# Mutational analysis of a nanobody against a Micrococcaceae phosphatase

The site considered here, on a phosphatase from Micrococcaceae, posed a problem of mixed chemistry. Its helices and loops placed exposed leucines among acidic and basic side chains, so a binder had to cover nonpolar surface without stripping water from charged groups and leaving them unpaired. All structures and binding effects described below were computed rather than measured.

Target sequence: MKIHAAAPGRALRTFTVDALLFDLDGTLIDSTPATERAWRLWGERMGLEGFRYGSHGMPAQALVTRHIEPKRQAEAFELIKALELADTGGVVRKDGAVELLASLPAGSWTIVTSCTLDLALARMAAAGVARPEHLVTADQVLDGKPHPEPFLLGASRLGVDISRCLVVEDAPAGLTSGRAAGAVTLAVVGTQMASELDADHTVHSLADVSATRLPDGRIQVSLRPAG

Starting nanobody (VHH) sequence: QVQLVESGGGLVQAGGSLRLSCAASGFPVSNSFMHWYRQAPGKEREWVAAITPGSGNTHYADSVKGRFTISRDNAKNTVYLQMNSLKPEDTAVYYCNVRIIVNDDRLLVYWGQGTQVTVSA

Residues were numbered sequentially along each chain, not by an antibody convention. In the starting model, the binder's third complementarity-determining region (CDR3) lay along the target loop from Gln140 to Asp143, while CDR1 and CDR2 met the helix bearing Glu149, Leu152, Leu153 and Ser156. Each design was built on and compared with the current lead, initially the starting nanobody.

## F33I/D104F/R106A

Three mutations were made to the binder. Its Phe33, in CDR1, had rested on target Glu149, Leu152 and Leu153. In CDR3, Asp104 had formed a salt bridge with target Arg157 and a backbone hydrogen bond to Gln140, while Arg106 had grazed target Asp139.

The predicted outcome for binding was a large decline, and the lead was kept. The variant could not be placed reliably on the target, so the cost of losing the ring could not be separated from that of losing the charges.

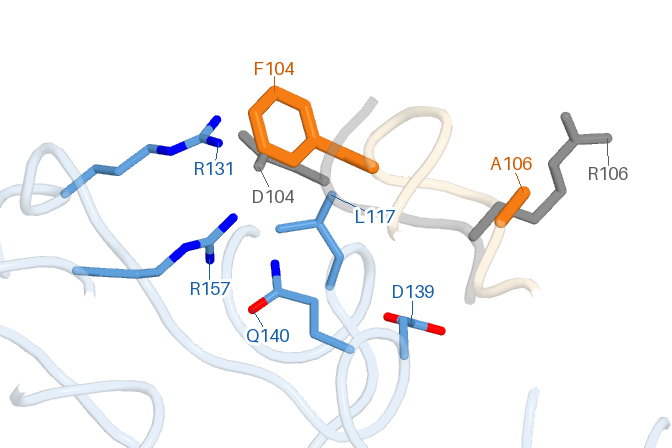
D104F and R106A near target Arg131, Asp139, Gln140 and Arg157, with old side chains gray, new ones orange and target residues blue. Here and below, any dashes link polar atoms that lie close in one sampled model; the text goes by what most predictions agree on, which may be fewer bonds.

## T52S/D104E/L107I

Binder Thr52, in CDR2, had contacted target Ser156, and Asp104 had paired with target Arg157. Leu107, in CDR3, had lain across target Gln140, Val141 and Leu142.

In summary, predicted binding moved sharply downward, and the design was dropped. No dependable pose emerged. Each mutation preserved chemical class, which suggested that length or branching mattered at one or more of these positions.

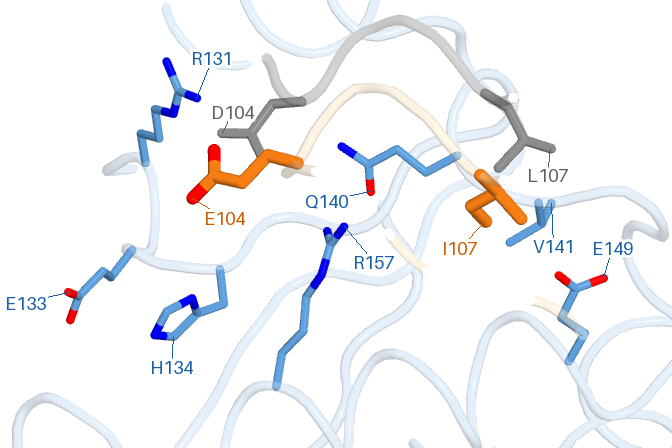
D104E and L107I near target Gln140, Val141 and Arg157.

## H59F/R99H

His59, in CDR2, had packed against target Leu152 and Ile162. Arg99, in CDR3, had leaned on target Leu142 and formed salt bridges with Asp143 and Glu149.

For this pair, the computed binding verdict was strongly unfavorable, and the lead stood. The new contacts were unresolved, but histidine, being shorter than arginine and mostly uncharged, would probably struggle to bridge both carboxylates.

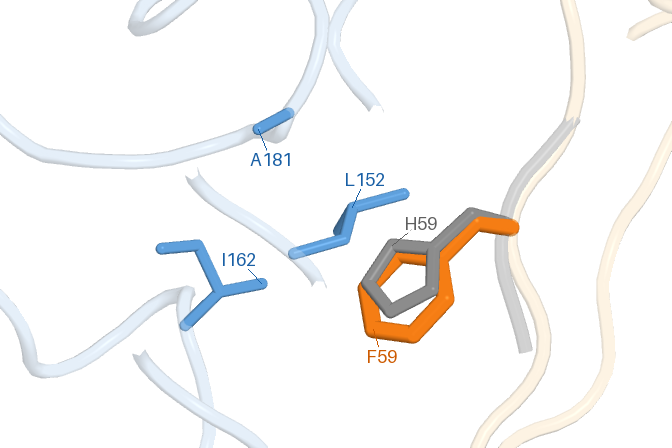
H59F near target Leu152, Ile162 and Ala181.

## S55T/N97S/D105E

Mutations were made in CDR2 and CDR3. Binder Ser55 had made no persistent contact, Asn97 had brushed target Leu142, and Asp105 had just reached target Leu117 and Asp139.

The predicted outcome for binding was an improvement, and this design became the current lead. Thr55 packed against target Gly159, and nearby binder Pro53 settled on target Ser156. Ser97 made no lasting contact, and Glu105 remained peripheral. Threonine's added methyl group may have fitted against the exposed glycine backbone, although no mutation was tested alone.

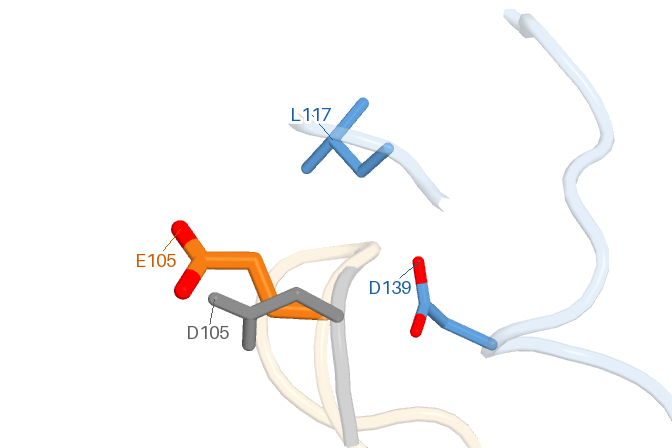
D105E near target Leu117 and Asp139.

## F33L/I101L/D104G

Binder Phe33 had covered target Glu149, Leu152 and Leu153. In CDR3, Ile101 had touched target Gln140 and Leu153, and Asp104 had engaged target Gln140 and Arg157.

Overall, the direction of modelled binding was steeply downward, and the mutations were discarded. No trustworthy pose was found. Altering two side chains that shared target Leu153, while deleting a salt bridge, may have removed too much support at once.

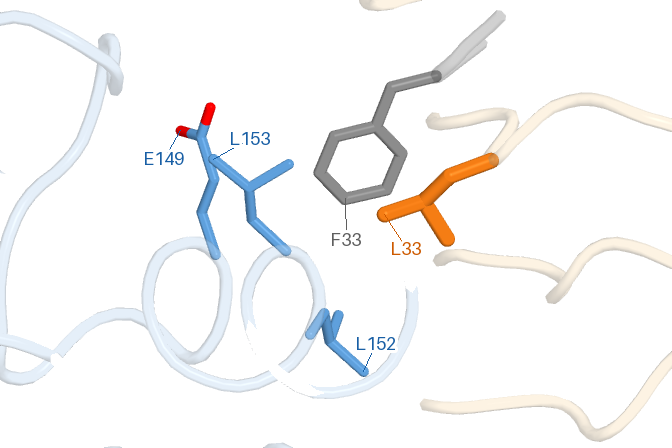
F33L near target Glu149, Leu152 and Leu153.

## R99N/L107I/V109I

Arg99, Leu107 and Val109 of CDR3 had all converged on target Leu142. Arg99 had also paired with target Asp143 and Glu149, and Leu107 had extended over target Gln140 and Val141.

On these mutations, the predicted binding verdict was strongly unfavorable, leaving the lead unchanged. The complex could not be modelled with confidence. Neutral asparagine cannot form salt bridges, and the isoleucines may also have disturbed the packing around target Leu142.

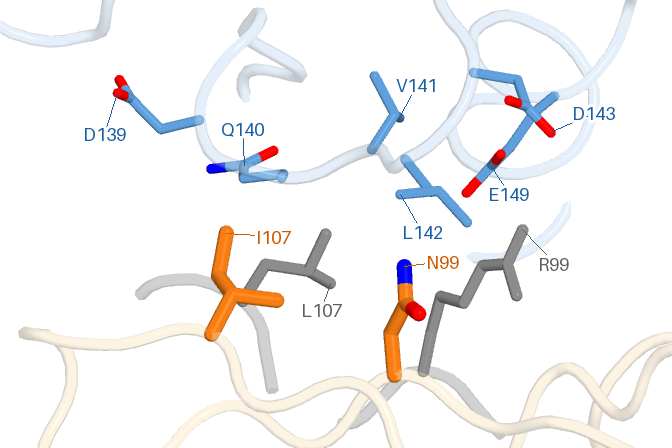
L107I and R99N near target Gln140, Leu142, Asp143 and Glu149.

## F33N/T52I

Two binder residues facing the target helix were mutated. Phe33 had contacted target Glu149, Leu152 and Leu153, and Thr52 had contacted target Ser156.

The computed outcome for binding was a large decline, and the lead was retained. Asn33 only skimmed target Leu153. Ile52 still met target Ser156, but binder Pro53 no longer did. A small polar amide was probably a poor cover for the two leucines, and the bulkier isoleucine may have shifted CDR2.

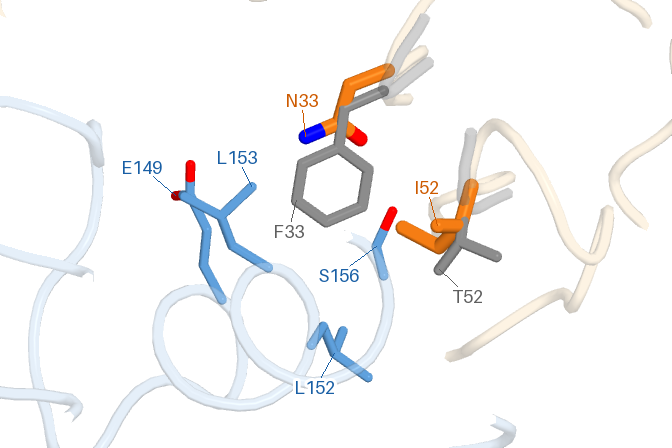
F33N and T52I near target Glu149, Leu152, Leu153 and Ser156.

## N57S/E105D

Asn57, in CDR2, had rested against target Asp161. Glu105, in CDR3, had lightly touched target Leu117 and Asp139, and here reverted to the starting aspartate.

In summary, predicted binding moved upward, and the design became the current lead, carrying S55T/N57S/N97S. Ser57 had no persistent partner, whereas Asp105 packed against target Leu117. The shorter acid may have sat better there, or withdrawal from target Asp161 may have let CDR2 settle; the contacts did not distinguish these explanations.

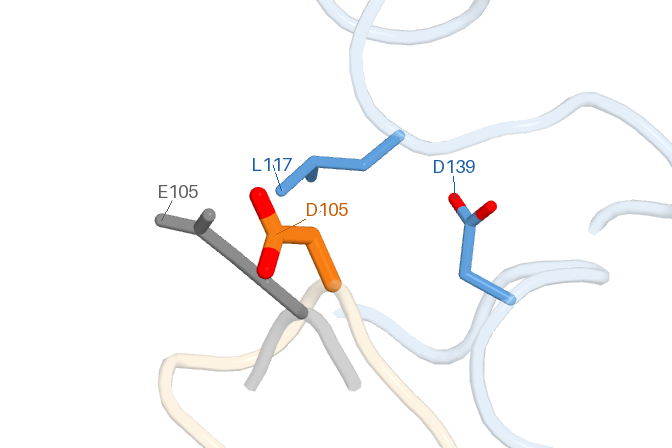
E105D near target Leu117 and Asp139.

## S32F/H59P

Ser32, in CDR1, had made no stable contact. Binder His59 had packed against target Leu152 and Ile162 and, in the current lead, hydrogen-bonded to the backbone of target Ala181.

For this pair, the modelled binding verdict was unfavorable, and neither mutation was kept. Phe32 found no partner, and Pro59 retained only target Leu152. Binder Thr55 gained target Val160, but Phe33 lost target Glu149, and Pro53 lost its backbone hydrogen bond to target Ser156. Proline's short reach and lack of a hydrogen-bond donor offered a likely explanation.

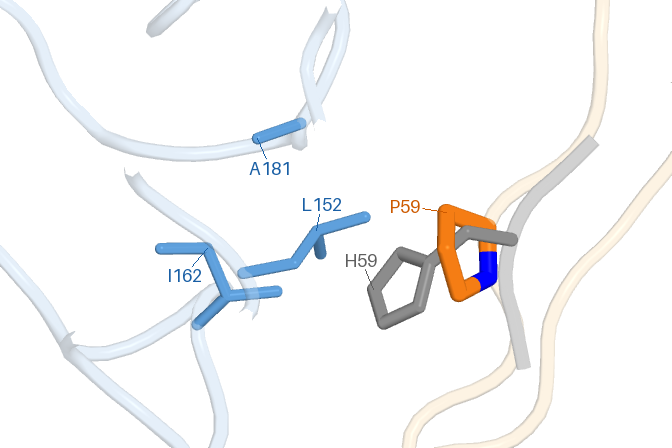
H59P near target Leu152, Ile162 and Ala181.

## I101L/D104G/L107A

Three mutations were made in CDR3. Ile101 had contacted target Gln140 and Leu153. Asp104 had bridged target Arg131 and Arg157, with a backbone hydrogen bond to Gln140. Leu107 had covered target Gln140 through Leu142 and bonded backbone to backbone with Asp139.

The predicted outcome for binding was a decline, and the lead stood. Leu101 exchanged target Leu153 for Arg157. Gly104 lost the salt bridges but made backbone hydrogen bonds to target Gln140 and Arg157, and Ala107 kept only target Asp139 and Gln140. Binder Asp105 gained a salt bridge with target Arg131 and a backbone bond to Gln140, while binder Tyr37 reached target Leu142. These new contacts may have partly offset the losses.

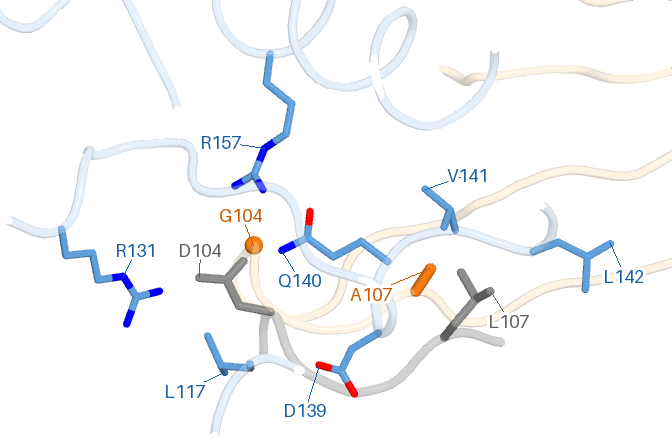
D104G and L107A near target Arg131, Gln140, Leu142 and Arg157.

## T52S/H59P/D104G

Binder Thr52 had grazed target Leu152 and Ser156. His59 had engaged target Leu152, Ile162 and Ala181, and Asp104 had held target Arg131, Gln140 and Arg157.

Overall, computed binding moved sharply downward, and the design was set aside. Ser52 brushed target Ser156, Pro59 kept only target Leu152, and Gly104 scarcely reached target Gln140. Binder Phe33 and His35 lost target Glu149, and Pro53 lost its hydrogen bond. New packing of Phe33 on target Ser156 and Thr55 on target Val160 apparently could not replace polar anchors at both ends of the interface.

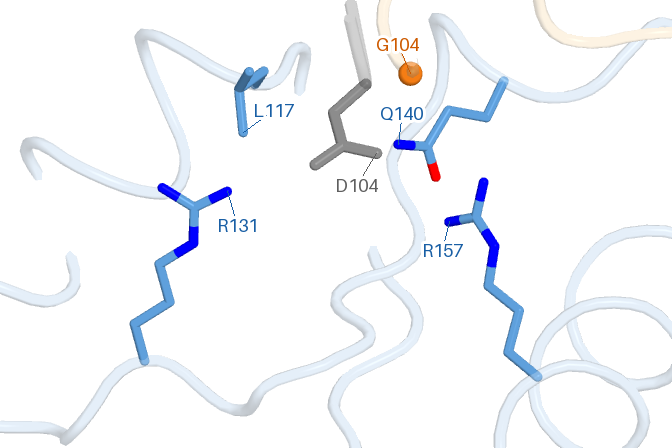
D104G near target Arg131, Gln140 and Arg157.

## F33L/G54S

Binder Phe33 had lain over target Glu149, Leu152 and Leu153, whereas Gly54, in CDR2, had made no sustained contact.

On this pair, the predicted binding verdict was strongly unfavorable, and the lead was kept. No reliable arrangement was obtained. Leucine lacks the broad face of an aromatic ring, and replacing glycine may also have strained the CDR2 turn.

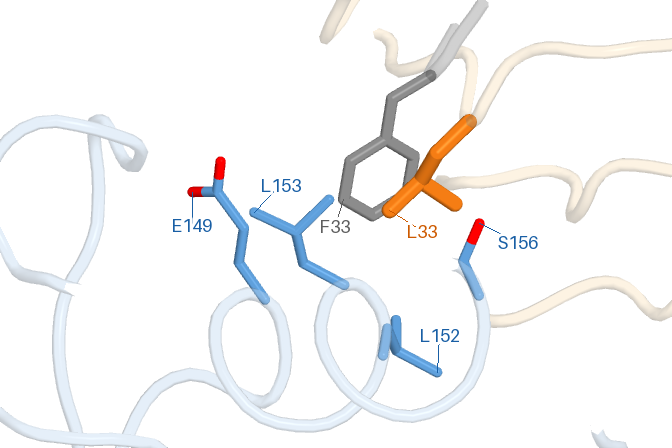
F33L near target Glu149, Leu152, Leu153 and Ser156.

## T52S/L107A

Two binder side chains were trimmed. Thr52 had lightly touched target Leu152 and Ser156. Leu107 had spanned target Gln140 through Leu142, its backbone bonded to that of Asp139.

The expected outcome for binding was a large decline, and the design was dropped. Its placement was uncertain. Reduced packing on the target loop was a plausible cause, but L107A had appeared in a milder decline, so the threonine may have mattered more than its sparse contacts implied.

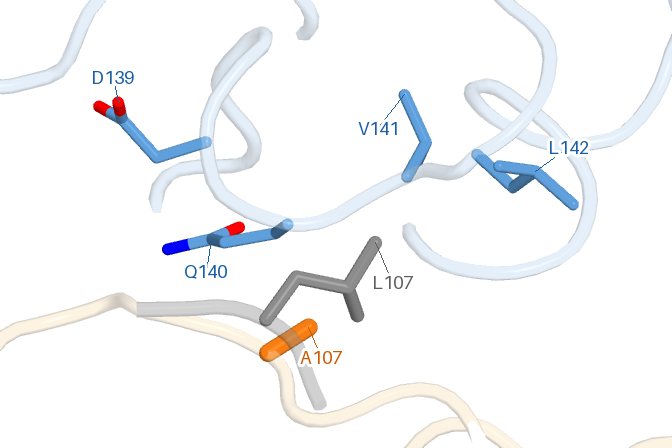
L107A near target Asp139, Gln140, Val141 and Leu142.

## F33L/P53L/L107A

Binder Phe33 had contacted target Glu149, Leu152 and Leu153. Pro53, in CDR2, had met target Ser156 through both packing and a backbone hydrogen bond, and Leu107 had covered target Gln140 through Leu142.

In summary, predicted binding went steeply downward, and the lead was unchanged. Leu33 kept the target leucines but lost Glu149, Leu53 packed without the hydrogen bond, and Ala107 lost target Val141 and Leu142. Binder Arg99 also lost its salt bridge with target Asp143, suggesting that the loosening spread beyond the mutated positions.

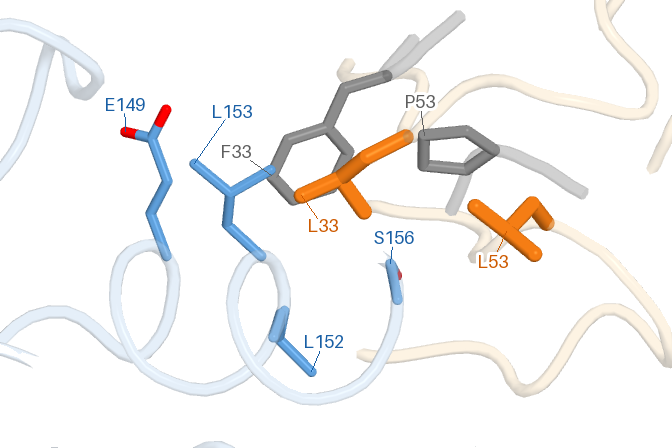
F33L and P53L near target Glu149, Leu152, Leu153 and Ser156.

## F33L/I101L

Binder Phe33 and Ile101 had shared target Leu153, the former also touching target Glu149 and Leu152 and the latter target Gln140.

For these two mutations, the computed binding verdict was strongly unfavorable, and neither was adopted. No well-defined complex resulted. Both positions remained nonpolar, so shape, beyond hydrophobicity alone, appeared to matter around target Leu153.

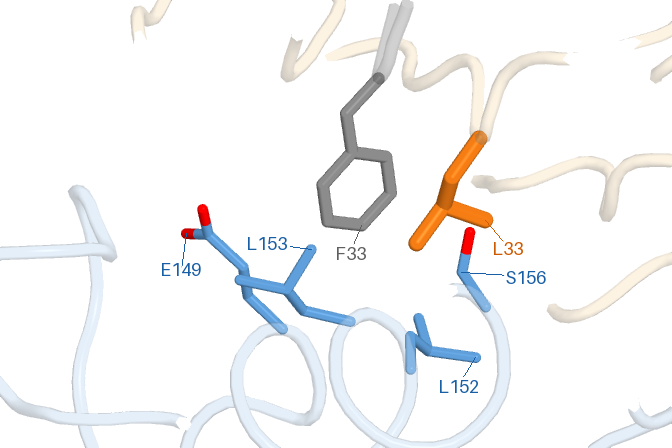
F33L beside target Glu149, Leu152, Leu153 and Ser156.

## T52Q/T55S

Two mutations were made in CDR2, the second restoring the starting serine. Thr52 had skimmed target Leu152 and Ser156, and Thr55 had packed against target Gly159.

The predicted outcome for binding was a large decline, and the lead was retained. Gln52 only grazed target Ser156 and Val160, and Ser55 lost contact. Binder Phe33 gained target Ser156, but it and binder His35 left target Glu149, and Pro53 lost its hydrogen bond. One or both β-branched threonines may have helped position the binder along the helix.

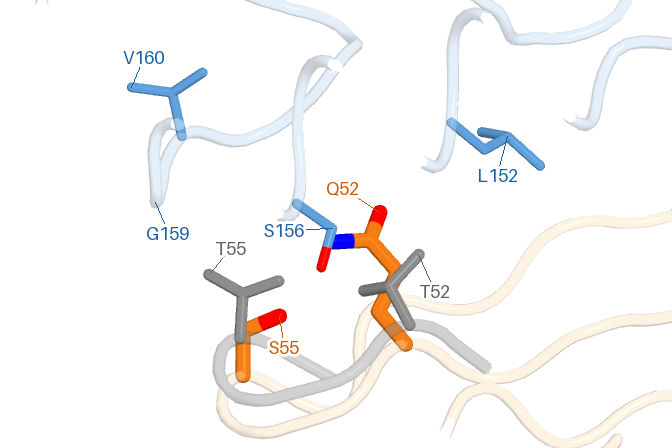
T52Q and T55S near target Leu152, Ser156, Gly159 and Val160.

## T52Y/P53N

Binder Thr52 had made marginal contact with target Leu152 and Ser156. Its neighbour Pro53 had rested on target Ser156 and hydrogen-bonded to it through the backbone.

Overall, the direction of modelled binding was sharply downward, and the lead stood. Tyr52 packed against target Leu152 and Asn53 hydrogen-bonded to target Ser156, so the local contacts did not explain the result. Binder Phe33 again gained target Ser156 while it and binder His35 lost target Glu149, possibly reflecting a shift of CDR1.

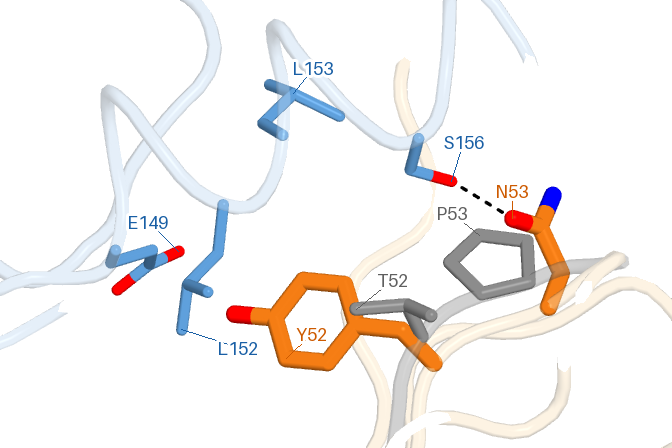
T52Y and P53N near target Glu149, Leu152, Leu153 and Ser156.

## S55T/N57S/N97S and the preferences of the site

The best design overall was the lead obtained with N57S/E105D, which differed from the start by S55T/N57S/N97S. It was predicted to bind far better than the starting nanobody, and its interface was modelled with confidence.

Final sequence: QVQLVESGGGLVQAGGSLRLSCAASGFPVSNSFMHWYRQAPGKEREWVAAITPGTGSTHYADSVKGRFTISRDNAKNTVYLQMNSLKPEDTAVYYCSVRIIVNDDRLLVYWGQGTQVTVSA

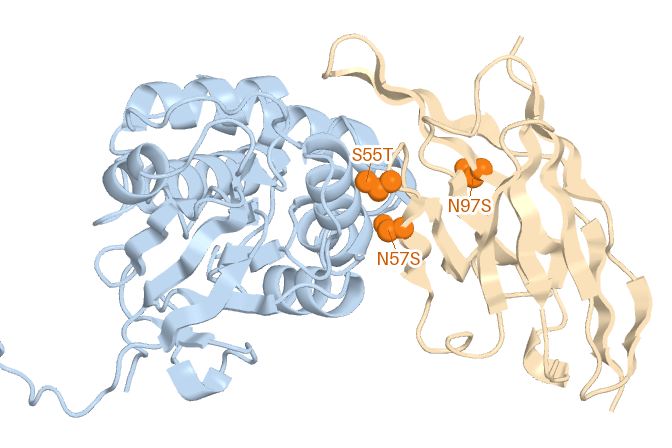
The whole final complex, with the target pale blue, the binder pale orange and the S55T/N57S/N97S side chains as orange spheres.

Because mutations were always combined, preferences at single positions remained inferences. On the target helix, the predictions favored aromatic Phe33 over target Leu152 and Leu153, with β-branched Ile101 alongside. Around target Leu142, they favored a nonpolar enclosure of binder Leu107, Val109 and Trp111. Charges were best matched by binder Arg99 against target Asp143 and Glu149, and by the short acid Asp104 against target Arg131 and Arg157. Binder His59 combined packing with a hydrogen bond to target Ala181. The framework also supplied Tyr37 against target Asp143 and Trp47 against target His147 and Pro148, although these, like Trp111, were never varied.

Predicted gains came from modest exchanges among polar residues at the margins, leaving a compact CDR2 with Thr52, Pro53, Thr55 and Ser57. The predictions argued against combinations that removed the binder's ring at position 33, neutralized 99 or 104, put proline at 59, reshaped 101 or 107, or replaced Thr52 with either a smaller or a larger residue.